The target is a tail assembly chaperone from Microbacteriaceae.

Target sequence: MSETPTAVQALQIKAKSRPALVVEYDGTEYTLPGRVPPEIMTIQAQNKKPKNPAKDVQEQWQRDLGVATMDKFLELVVPEDLRAAVDLEDLETVFEHWAEHVGLGESKDSKN

Starting nanobody, numbered sequentially like the target: QVQLQESGGGLVQPGGSLRLSCAASGTVSLSRTVGWYRQAPGKERELVASIIVGIYIFYAESVEGRFTISRDNVKNTLYLQMNSLKPEDTAMYYCRDLRTDSWGQGTQVTVSS

Predicted structure:
Amino acid sequence: MSETPTAVQALQIKAKSRPALVVEYDGTEYTLPGRVPPEIMTIQAQNKKPKNPAKDVQEQWQRDLGVATMDKFLELVVPEDLRAAVDLEDLETVFEHWAEHVGLGESKDSKN
Amino acid sequence: QVQLQESGGGLVQPGGSLRLSCAASGTVSLSRTVGWYRQAPGKERELVASIIVGIYIFYAESVEGRFTISRDNVKNTLYLQMNSLKPEDTAMYYCRDLRTDSWGQGTQVTVSS
């Protein structure tokens, strides 16, 4: 049985989003959404840094983090026609600009 | 073929600062997954700082708070700003493109009074 709320007013939350990002790749314009899918926001939590890792474990963890991030970016953010056209090196460039545009990777706690 | 070139090393007193640079030559630029490594005499090469897919930044505990890794996307150049240098920071410093597994030749940093 759910608890009955005691508050007299509803919490109002406005979703954060930015304008869509237009990317020109090889002469064609593509539009990327101005919001971060939840799956991308949780990747670091799902791929926690190993404690006191050996050198090869630390490097593999960093690679796994990068791969997981790019896989979700391709799946959830990149339009199908851009996905078909873009190579991996250029995809990382698109991701970096998109991430900056939507604020991904910035500290979001009380410090800023 | 990708060739990486470091610069900015030198001799500096404890407490001093240096800024290392790394650029790729040829027709291919540095990827967005890059790092700085160092090797002191008689020791294994160790990771100092890295950027993963352009947004995740990591530091070795020994340099955190003193060193800052960054990338200039226009110049396609990787930097390592090293402040509050200590004698134990003395090493050959290498840049690495982790996507292509390419290394530079190294630049020597010597911290000595």
């Amino acid at each position: 049985m759910s608890e009955t709320p005691t508050a007299v007013q509803a919490l109002q939350i406005k979703a954060k989003s930015r304008p869509a990002l237009v990317v020109e790749y090889d002469g064609t314009e593509y539009t990327l959404p101005g919001r971060v899918p939840p799956e991308i926001m949780t990747i670091q939590a799902q791929n926690k840094k190993p404690k006191n890792p050996a050198k090869d474990v630390q490097e593999q963890w960093q690679r796994d983090l990068g791969v997981a991030t790019m896989d979700k970016f391709l799946e959830l953010v990149v339009p199908e026609d851009l996905r078909a056209a873009v190579d991996l090196e250029d995809l990382e460039t698109v991701f970096e600009h998109w991430a900056e545009h939507v604020g991904l990777g910035e500290s979001k706690d009380s410090k800023n | 073929q990708v060739q990486l070139q470091e610069s900015g090393g030198g001799l500096v007193q404890p407490g001093g600062s240096l800024r290392l640079s790394c650029a790729a030559s040829g027709t291919v630029s540095l990827s967005r997954t890059v790092g700085w490594y160092r090797q002191a005499p008689g020791k294994e090469r160790e990771l100092v700082a890295s950027i993963i897919v352009g947004i995740y930044i990591f530091y070795a505990e020994s340099v955190e708070g003193r060193f800052t890794i960054s990338r200039d996307n226009v110049k396609n150049t990787l930097y390592l700003q090293m402040n509050s240098l200590k004698p134990e920071d003395t090493a050959m410093y290498y840049c690495r493109d982790l996507r292509t597994d390419s290394w530079g030749q190294g630049t020597q940093v010597t911290v000595s009074s």

All structures and binding outcomes here are computed, not measured.

Q: Binder Arg32 forms a salt bridge with target Glu96, while Val53 rests against target Gly66, Thr69, Met70 and Phe95. Predicted gain, loss or no change from Arg32 to Lys plus Val53 to Ile?

A: Gain, and this mutant becomes the incumbent, the design to beat. Lysine keeps the salt bridge. Isoleucine meets the same neighbors and may fill the space better, though either change could be responsible.

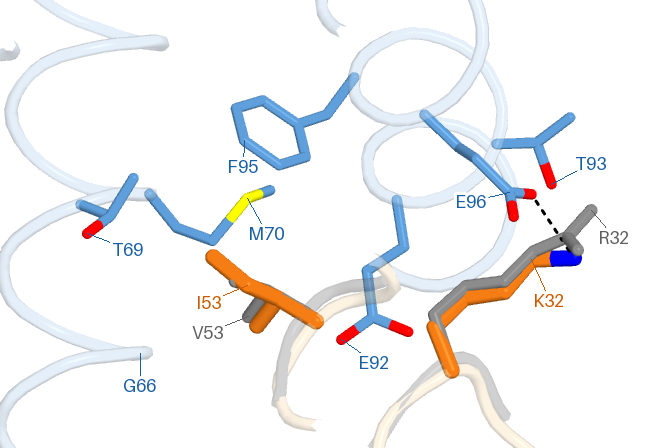
Arg32 to Lys and Val53 to Ile near target Phe95 and Glu96, with old side chains gray, new ones orange and target residues blue. In every panel, a dashed line is a polar contact in that particular model; the discussion ignores those that don't recur across predictions.

Q: Binder Gly54 only grazes target Glu96. Does Gly54 to Leu damage the interface?

A: Yes, predicted binding suffers badly, and no reliable pose emerges. This CDR2 position may need glycine's backbone flexibility, or simply lack room for a side chain.

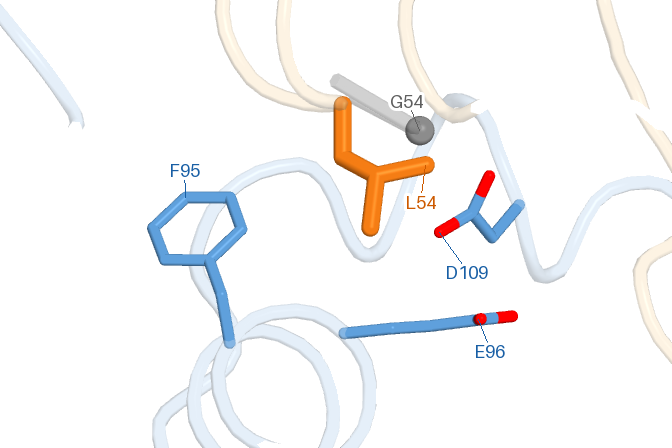
Gly54 to Leu near target Phe95 and Glu96.

Q: Binder Ile53 sits by target Phe95, and Phe58 lies against target Trp61, Gln62 and Leu65. Would Ile53 to Val with Phe58 to Tyr make the binder better?

A: Probably not; the prediction is worse. Valine keeps the same partners, but the binder shifts, Tyr58 moves to target Lys49, and binder Tyr37 loses its hydrogen bond to target Glu59. That rearrangement may be the cost.

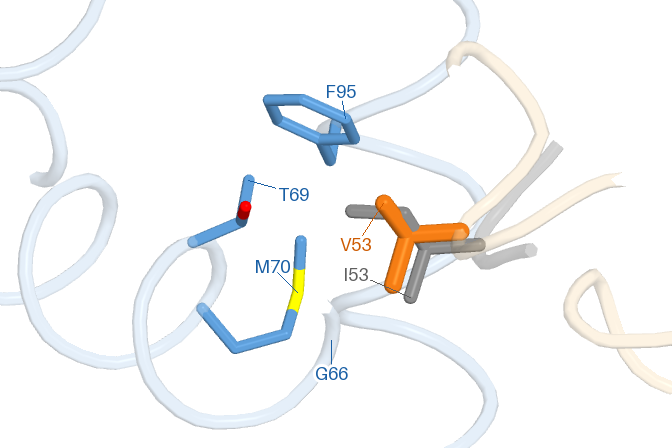
Ile53 to Val beside target Gly66, Thr69, Met70 and Phe95.

Q: Binder Ile55 touches target Phe95 and Leu104, and Phe58 touches target Trp61. What is the predicted effect of Ile55 to Glu plus Phe58 to Ile?

A: A large loss, with no convincing complex. Putting a charge against two hydrophobic residues is a plausible cause, although the change at 58 may contribute.

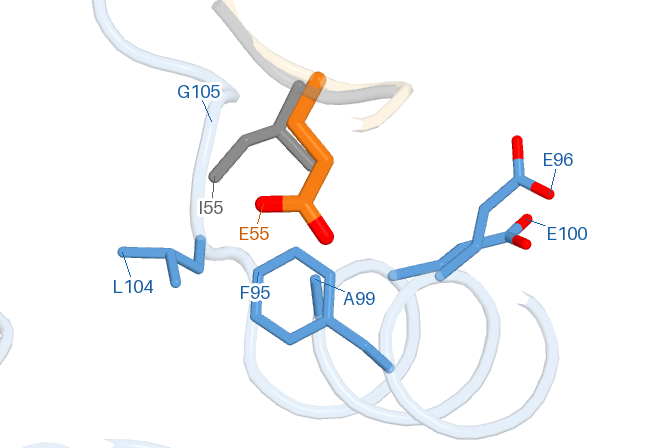
Ile55 to Glu, overlaid on the earlier pose, near target Phe95 and Leu104.

Q: Binder Ser50 hydrogen-bonds to target Gln62. Does Ser50 to Lys harm the interface?

A: Yes, predicted binding falls sharply. The nanobody docks differently, with Lys50 pairing with target Glu96. A long, charged side chain probably cannot fit where serine did.

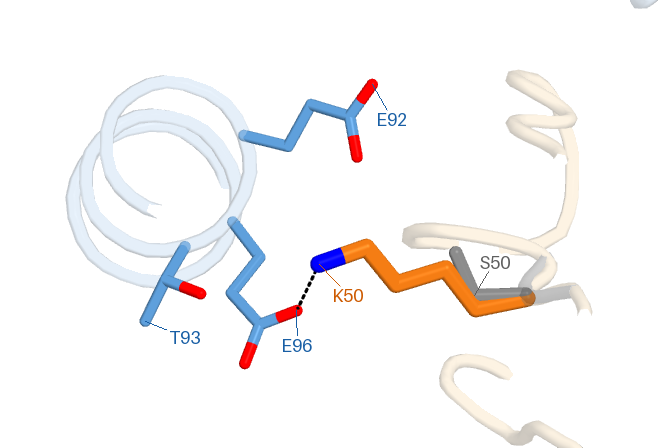
Ser50 to Lys near target Glu92, Thr93 and Glu96, with the old binder overlaid on the new pose.

Q: Binder Ile55 contacts target Phe95 and Leu104, and Arg99 in CDR3 pairs with target Glu92. Would Ile55 to Pro and Arg99 to Leu improve things?

A: Probably not; the prediction is far worse and gives no dependable pose. Proline may distort CDR2, and leucine cannot form a salt bridge, but the two effects are not separated.

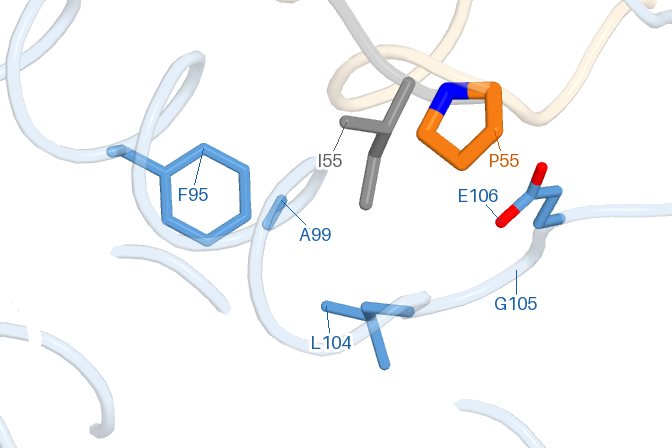
Ile55 to Pro near target Phe95 and Leu104.

Q: Binder Ile53 still sits by target Phe95, and Phe58 by target Trp61 and Leu65. Predicted gain or loss from Ile53 to Val with Phe58 to Arg?

A: A heavy loss, with no trustworthy docking. The starting design accommodates Val53, so suspicion falls on arginine, whose positive charge may sit poorly near target Lys49.

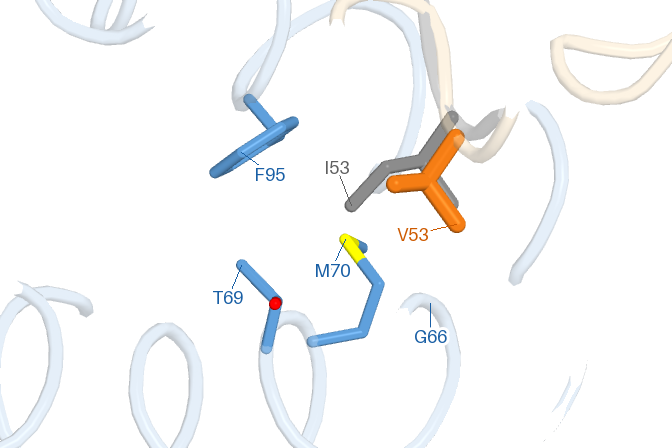
Ile53 to Val, overlaid on the earlier pose, near target Thr69 and Phe95.

Q: Binder Val28 has no lasting target contact, while Phe58 meets target Trp61, Gln62 and Leu65. Do Val28 to Ile and Phe58 to Asn damage the interface?

A: No, they likely benefit binding, and both join the incumbent. The pose shifts: Asn58 touches target Trp61, and both Asn58 and the backbone of binder Tyr59 hydrogen-bond to target Lys49. A compact, neutral polar residue seems to suit this spot. Ile28 makes no steady contact, though an indirect role remains possible.

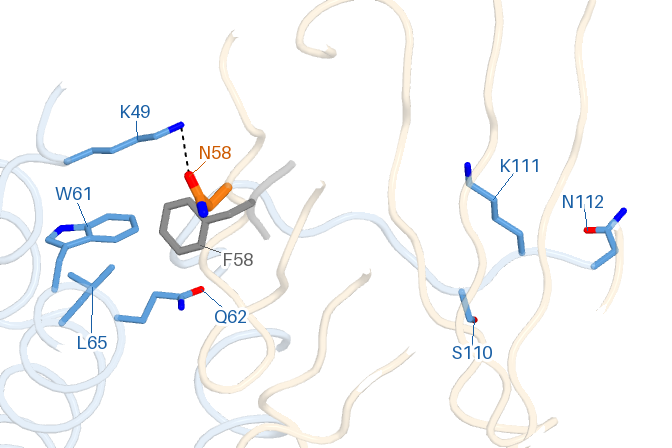
Phe58 to Asn near target Lys49 and Trp61.

Q: Binder Tyr56 lies against target Gln44, Leu65 and Thr69, hydrogen-bonding to the last, while Leu98 brushes target Gln62. Would Tyr56 to Phe with Leu98 to Pro make a better binder?

A: Probably not; it is modelled as worse. Phe56 keeps Gln44 and Leu65 but loses Thr69, suggesting that the hydroxyl matters. Pro98 has no steady contact and may share the blame.

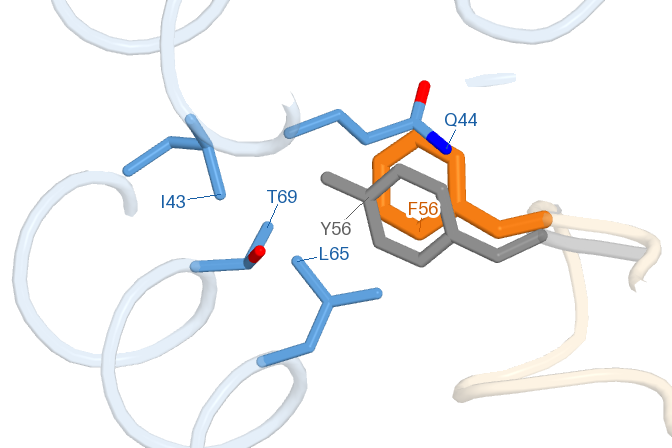
Tyr56 to Phe beside target Gln44, Leu65 and Thr69.

Q: Binder Ile55 meets target Phe95, Tyr56 bonds to target Thr69, and Arg99 pairs with target Glu92. What is predicted for Ile55 to Thr, Tyr56 to Ile and Arg99 to Leu?

A: A large loss, and no credible pose. Hydrophobic surface, a hydrogen bond donor and a charge all go at once, so no single cause can be assigned.

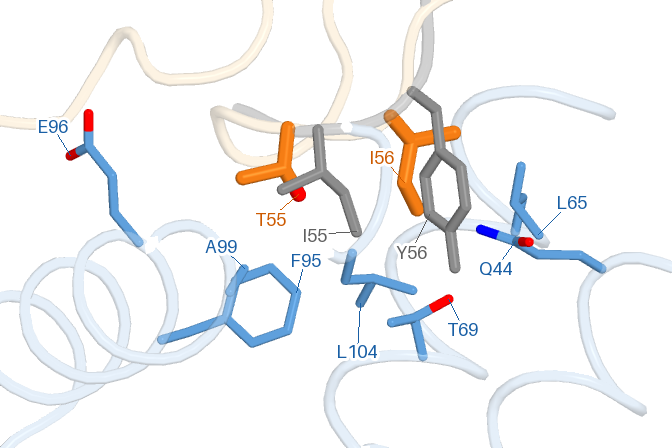
Ile55 to Thr and Tyr56 to Ile near target Leu65, Thr69, Phe95 and Leu104.

Q: Binder Ser31 and Thr100 make no steady target contact, while Arg99 pairs with target Glu92. Do Ser31 to Gly, Arg99 to Ser and Thr100 to Ser hurt binding?

A: No, predicted binding improves, and all three are kept. None of the new residues holds a target contact, so the salt bridge appears dispensable here. Binder Tyr37 now packs against target Lys55 and Glu59, and binder Ile52 against target Leu65. The loops may settle more favorably, but the contacts don't reveal which change helps.

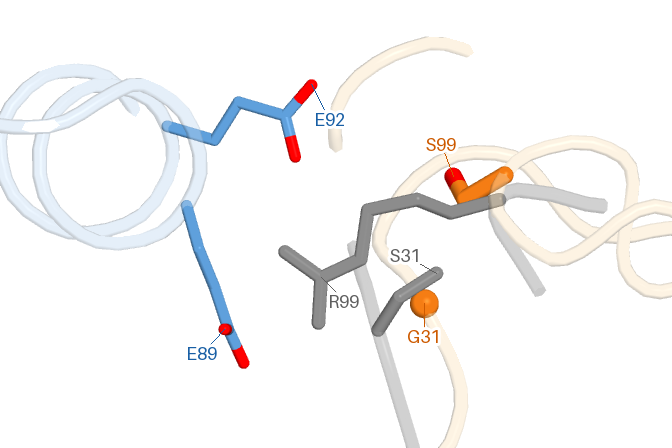
Arg99 to Ser and Ser31 to Gly, with target Glu89 and Glu92.

Q: Binder Ile52 nestles against target Trp61, Gln62 and Leu65. Would Ile52 to Leu improve the binder?

A: Probably not; it looks far worse, with no reliable complex predicted. The two residues are isomers, so shape is the likely issue: isoleucine branches closer to the backbone, which may suit both the binder's strand and the target's helix.

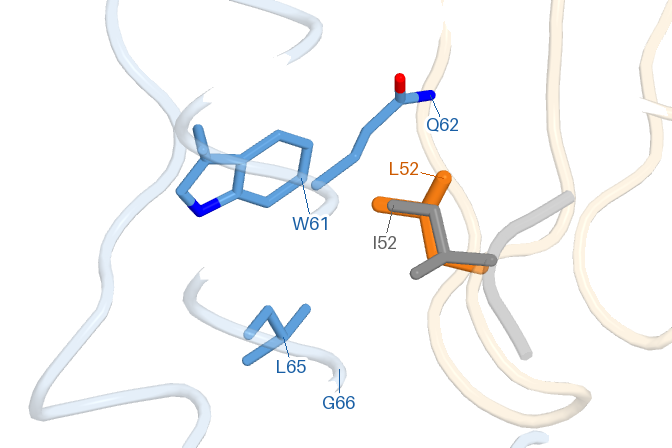
Ile52 to Leu beside target Trp61, Gln62 and Leu65.

Q: Binder Ile52 has those same partners, and Leu98 now lies against target Glu59, Gln62 and Arg63. Predicted gain or loss from Ile52 to Gln plus Leu98 to Phe?

A: A severe loss, again without a convincing pose. Glutamine is polar and lacks isoleucine's branching, consistent with a demanding site at 52. The bulkier Phe98 could also interfere.

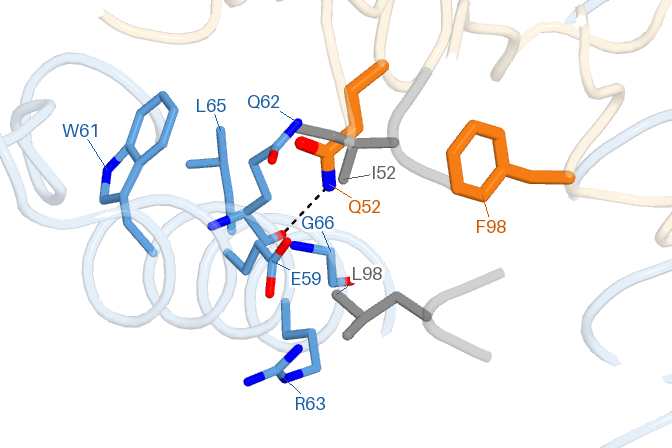
Ile52 to Gln and Leu98 to Phe along target Glu59, Trp61, Gln62, Arg63 and Leu65.

Q: Binder Thr33 skims target Gln62, Tyr56 bonds to target Thr69, and Leu98 touches target Glu59, Gln62 and Arg63. Do Thr33 to Leu, Tyr56 to Gly and Leu98 to Ile damage the interface?

A: Yes, predicted binding suffers greatly, and no pose is dependable. Removing the whole tyrosine side chain is an obvious suspect, though the other changes could disturb packing around Gln62.

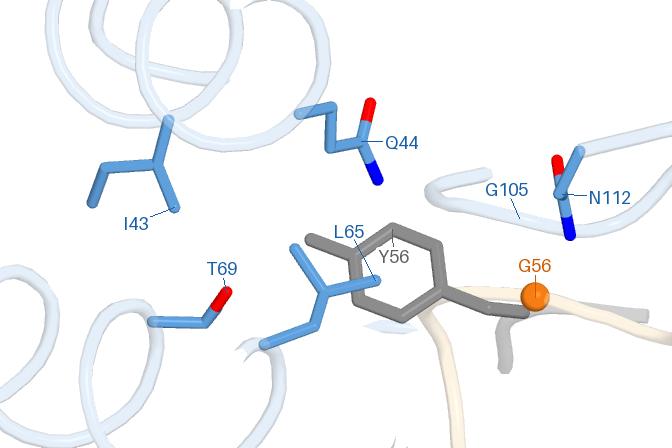
Tyr56 to Gly near target Gln44, Leu65 and Thr69.

Q: Binder Ser29, in CDR1, has no steady target contact. Would Ser29 to Leu make the binder better?

A: Probably, yes, and the predicted gain makes it the incumbent. Leu29 holds no contact itself, but binder Leu30 now packs against target Thr93 and Glu96. The backbone of binder Gly31 hydrogen-bonds to Glu96, while binder Lys32 gives up its salt bridge there. Leucine seems to act by repositioning the loop.

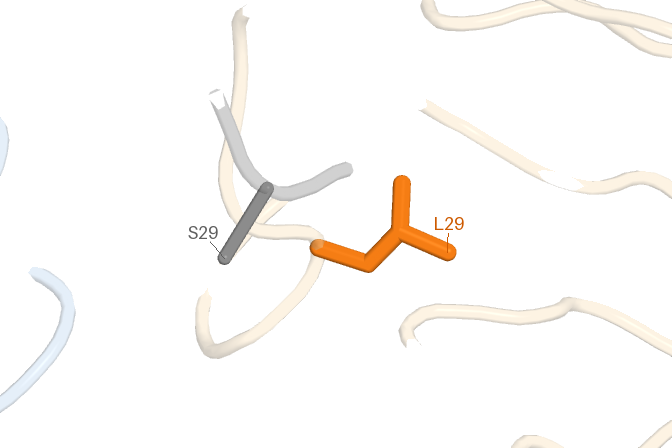
Ser29 to Leu, with the old binder overlaid on the new pose and no target residue close enough to draw.

Q: Binder Ser50 hydrogen-bonds to target Gln62. Binder Arg96 pairs with target Glu59 but sits near the like-charged target Lys55 and Arg63. What is predicted for Ser50 to Ala with Arg96 to Tyr?

A: A large loss. Ala50 only grazes Gln62, Tyr96 makes no steady contact, and binder Tyr37 loses its own hydrogen bond to Gln62. The lost polar links probably outweigh any relief from repulsion.

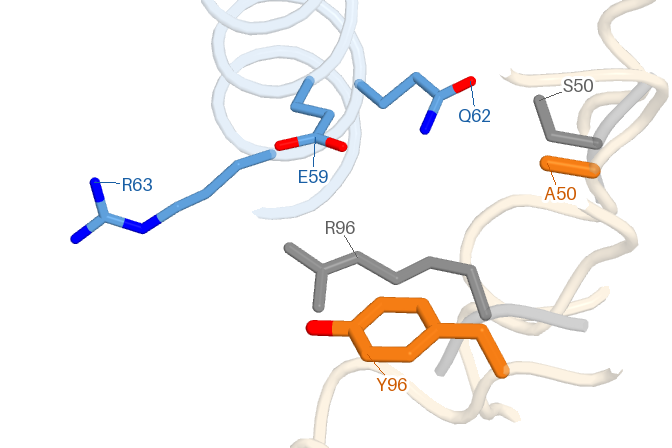
Arg96 to Tyr and Ser50 to Ala near target Glu59, Gln62 and Arg63.

Q: Binder Gly31 bonds through its backbone to target Glu96, and Tyr56 spans target Gln44, Leu65 and Thr69. Do Gly31 to Ser and Tyr56 to Thr weaken the interface?

A: Yes, predicted binding drops steeply. Ser31 keeps the backbone bond, but Thr56 reaches only Leu65, suggesting that a hydroxyl needs tyrosine's length here. Binder Leu30 also loses target Thr93, so CDR1 may contribute.

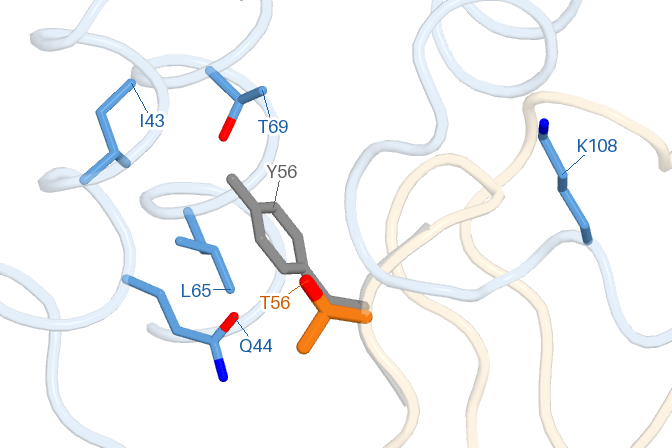
Tyr56 to Thr near target Gln44, Leu65 and Thr69.

Q: Binder Ile55 touches target Phe95 and Leu104, Ile57 touches target Lys108, and the Tyr59 backbone bonds to target Lys49. Would Ile55 to Trp, Ile57 to Asp and Tyr59 to Asp improve the binder?

A: Probably not; the prediction is far worse. Trp55 adds target Ala99 and Glu100 as neighbors, and Asp59 forms a salt bridge with Lys49. However, Asp57 loses Lys108, and binder Thr33, Tyr37 and Leu98 each shed a contact. The local additions may unseat the wider interface.

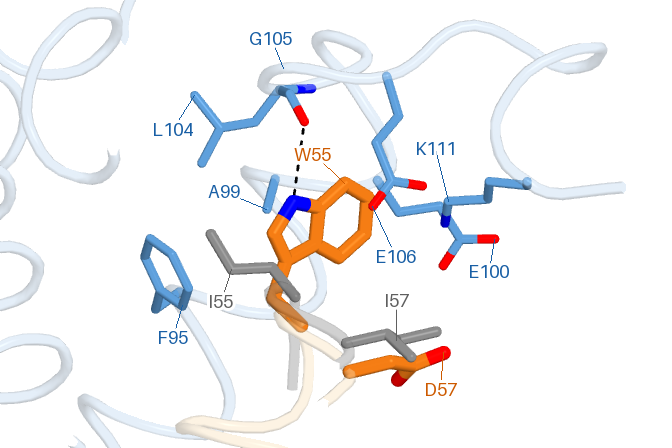
Ile55 to Trp and Ile57 to Asp near target Phe95, Ala99, Glu100 and Leu104.

The best design overall is the Ser29 to Leu mutant, which has a confidently modelled interface and is predicted to bind far better than the start. It also carries Val28 to Ile, Ser31 to Gly, Arg32 to Lys, Val53 to Ile, Phe58 to Asn, Arg99 to Ser and Thr100 to Ser.

Final sequence: QVQLQESGGGLVQPGGSLRLSCAASGTILLGKTVGWYRQAPGKERELVASIIIGIYINYAESVEGRFTISRDNVKNTLYLQMNSLKPEDTAMYYCRDLSSDSWGQGTQVTVSS

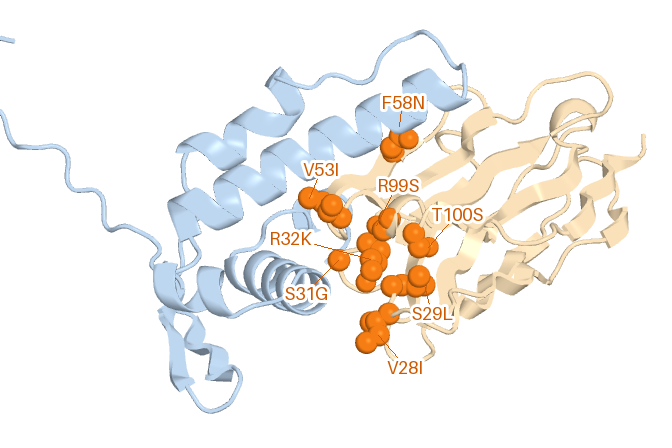
The final complex, with the target pale blue, the binder pale orange and side chains that differ from the start as orange spheres.

For this target, the predictions favor a closely fitted CDR2. That means isoleucine at binder 52 against target Trp61 and Leu65, isoleucines at 53 and 55 around target Phe95, and glycine between them. Binder 56 does best with tyrosine, whose ring and hydroxyl reach target Leu65 and Thr69, and binder 58 with a compact polar asparagine facing target Lys49.

Around that core, they favor binder Ser50 and Tyr37 bonding to target Gln62, with binder Arg96 and Leu98 meeting target Glu59. In CDR1, Leu29 appears to help Leu30 and Gly31 engage target Glu96, while binder Lys32 pairs with target Glu89 and Glu92.

The predictions disfavor bulky replacements at binder 50 and 54, and even leucine at 52. Every mutant that alters Ile55 or Tyr56 also fares worse, though always alongside other changes. An extra salt bridge is no guarantee of predicted improvement, and keeping the whole binder well seated seems to matter more.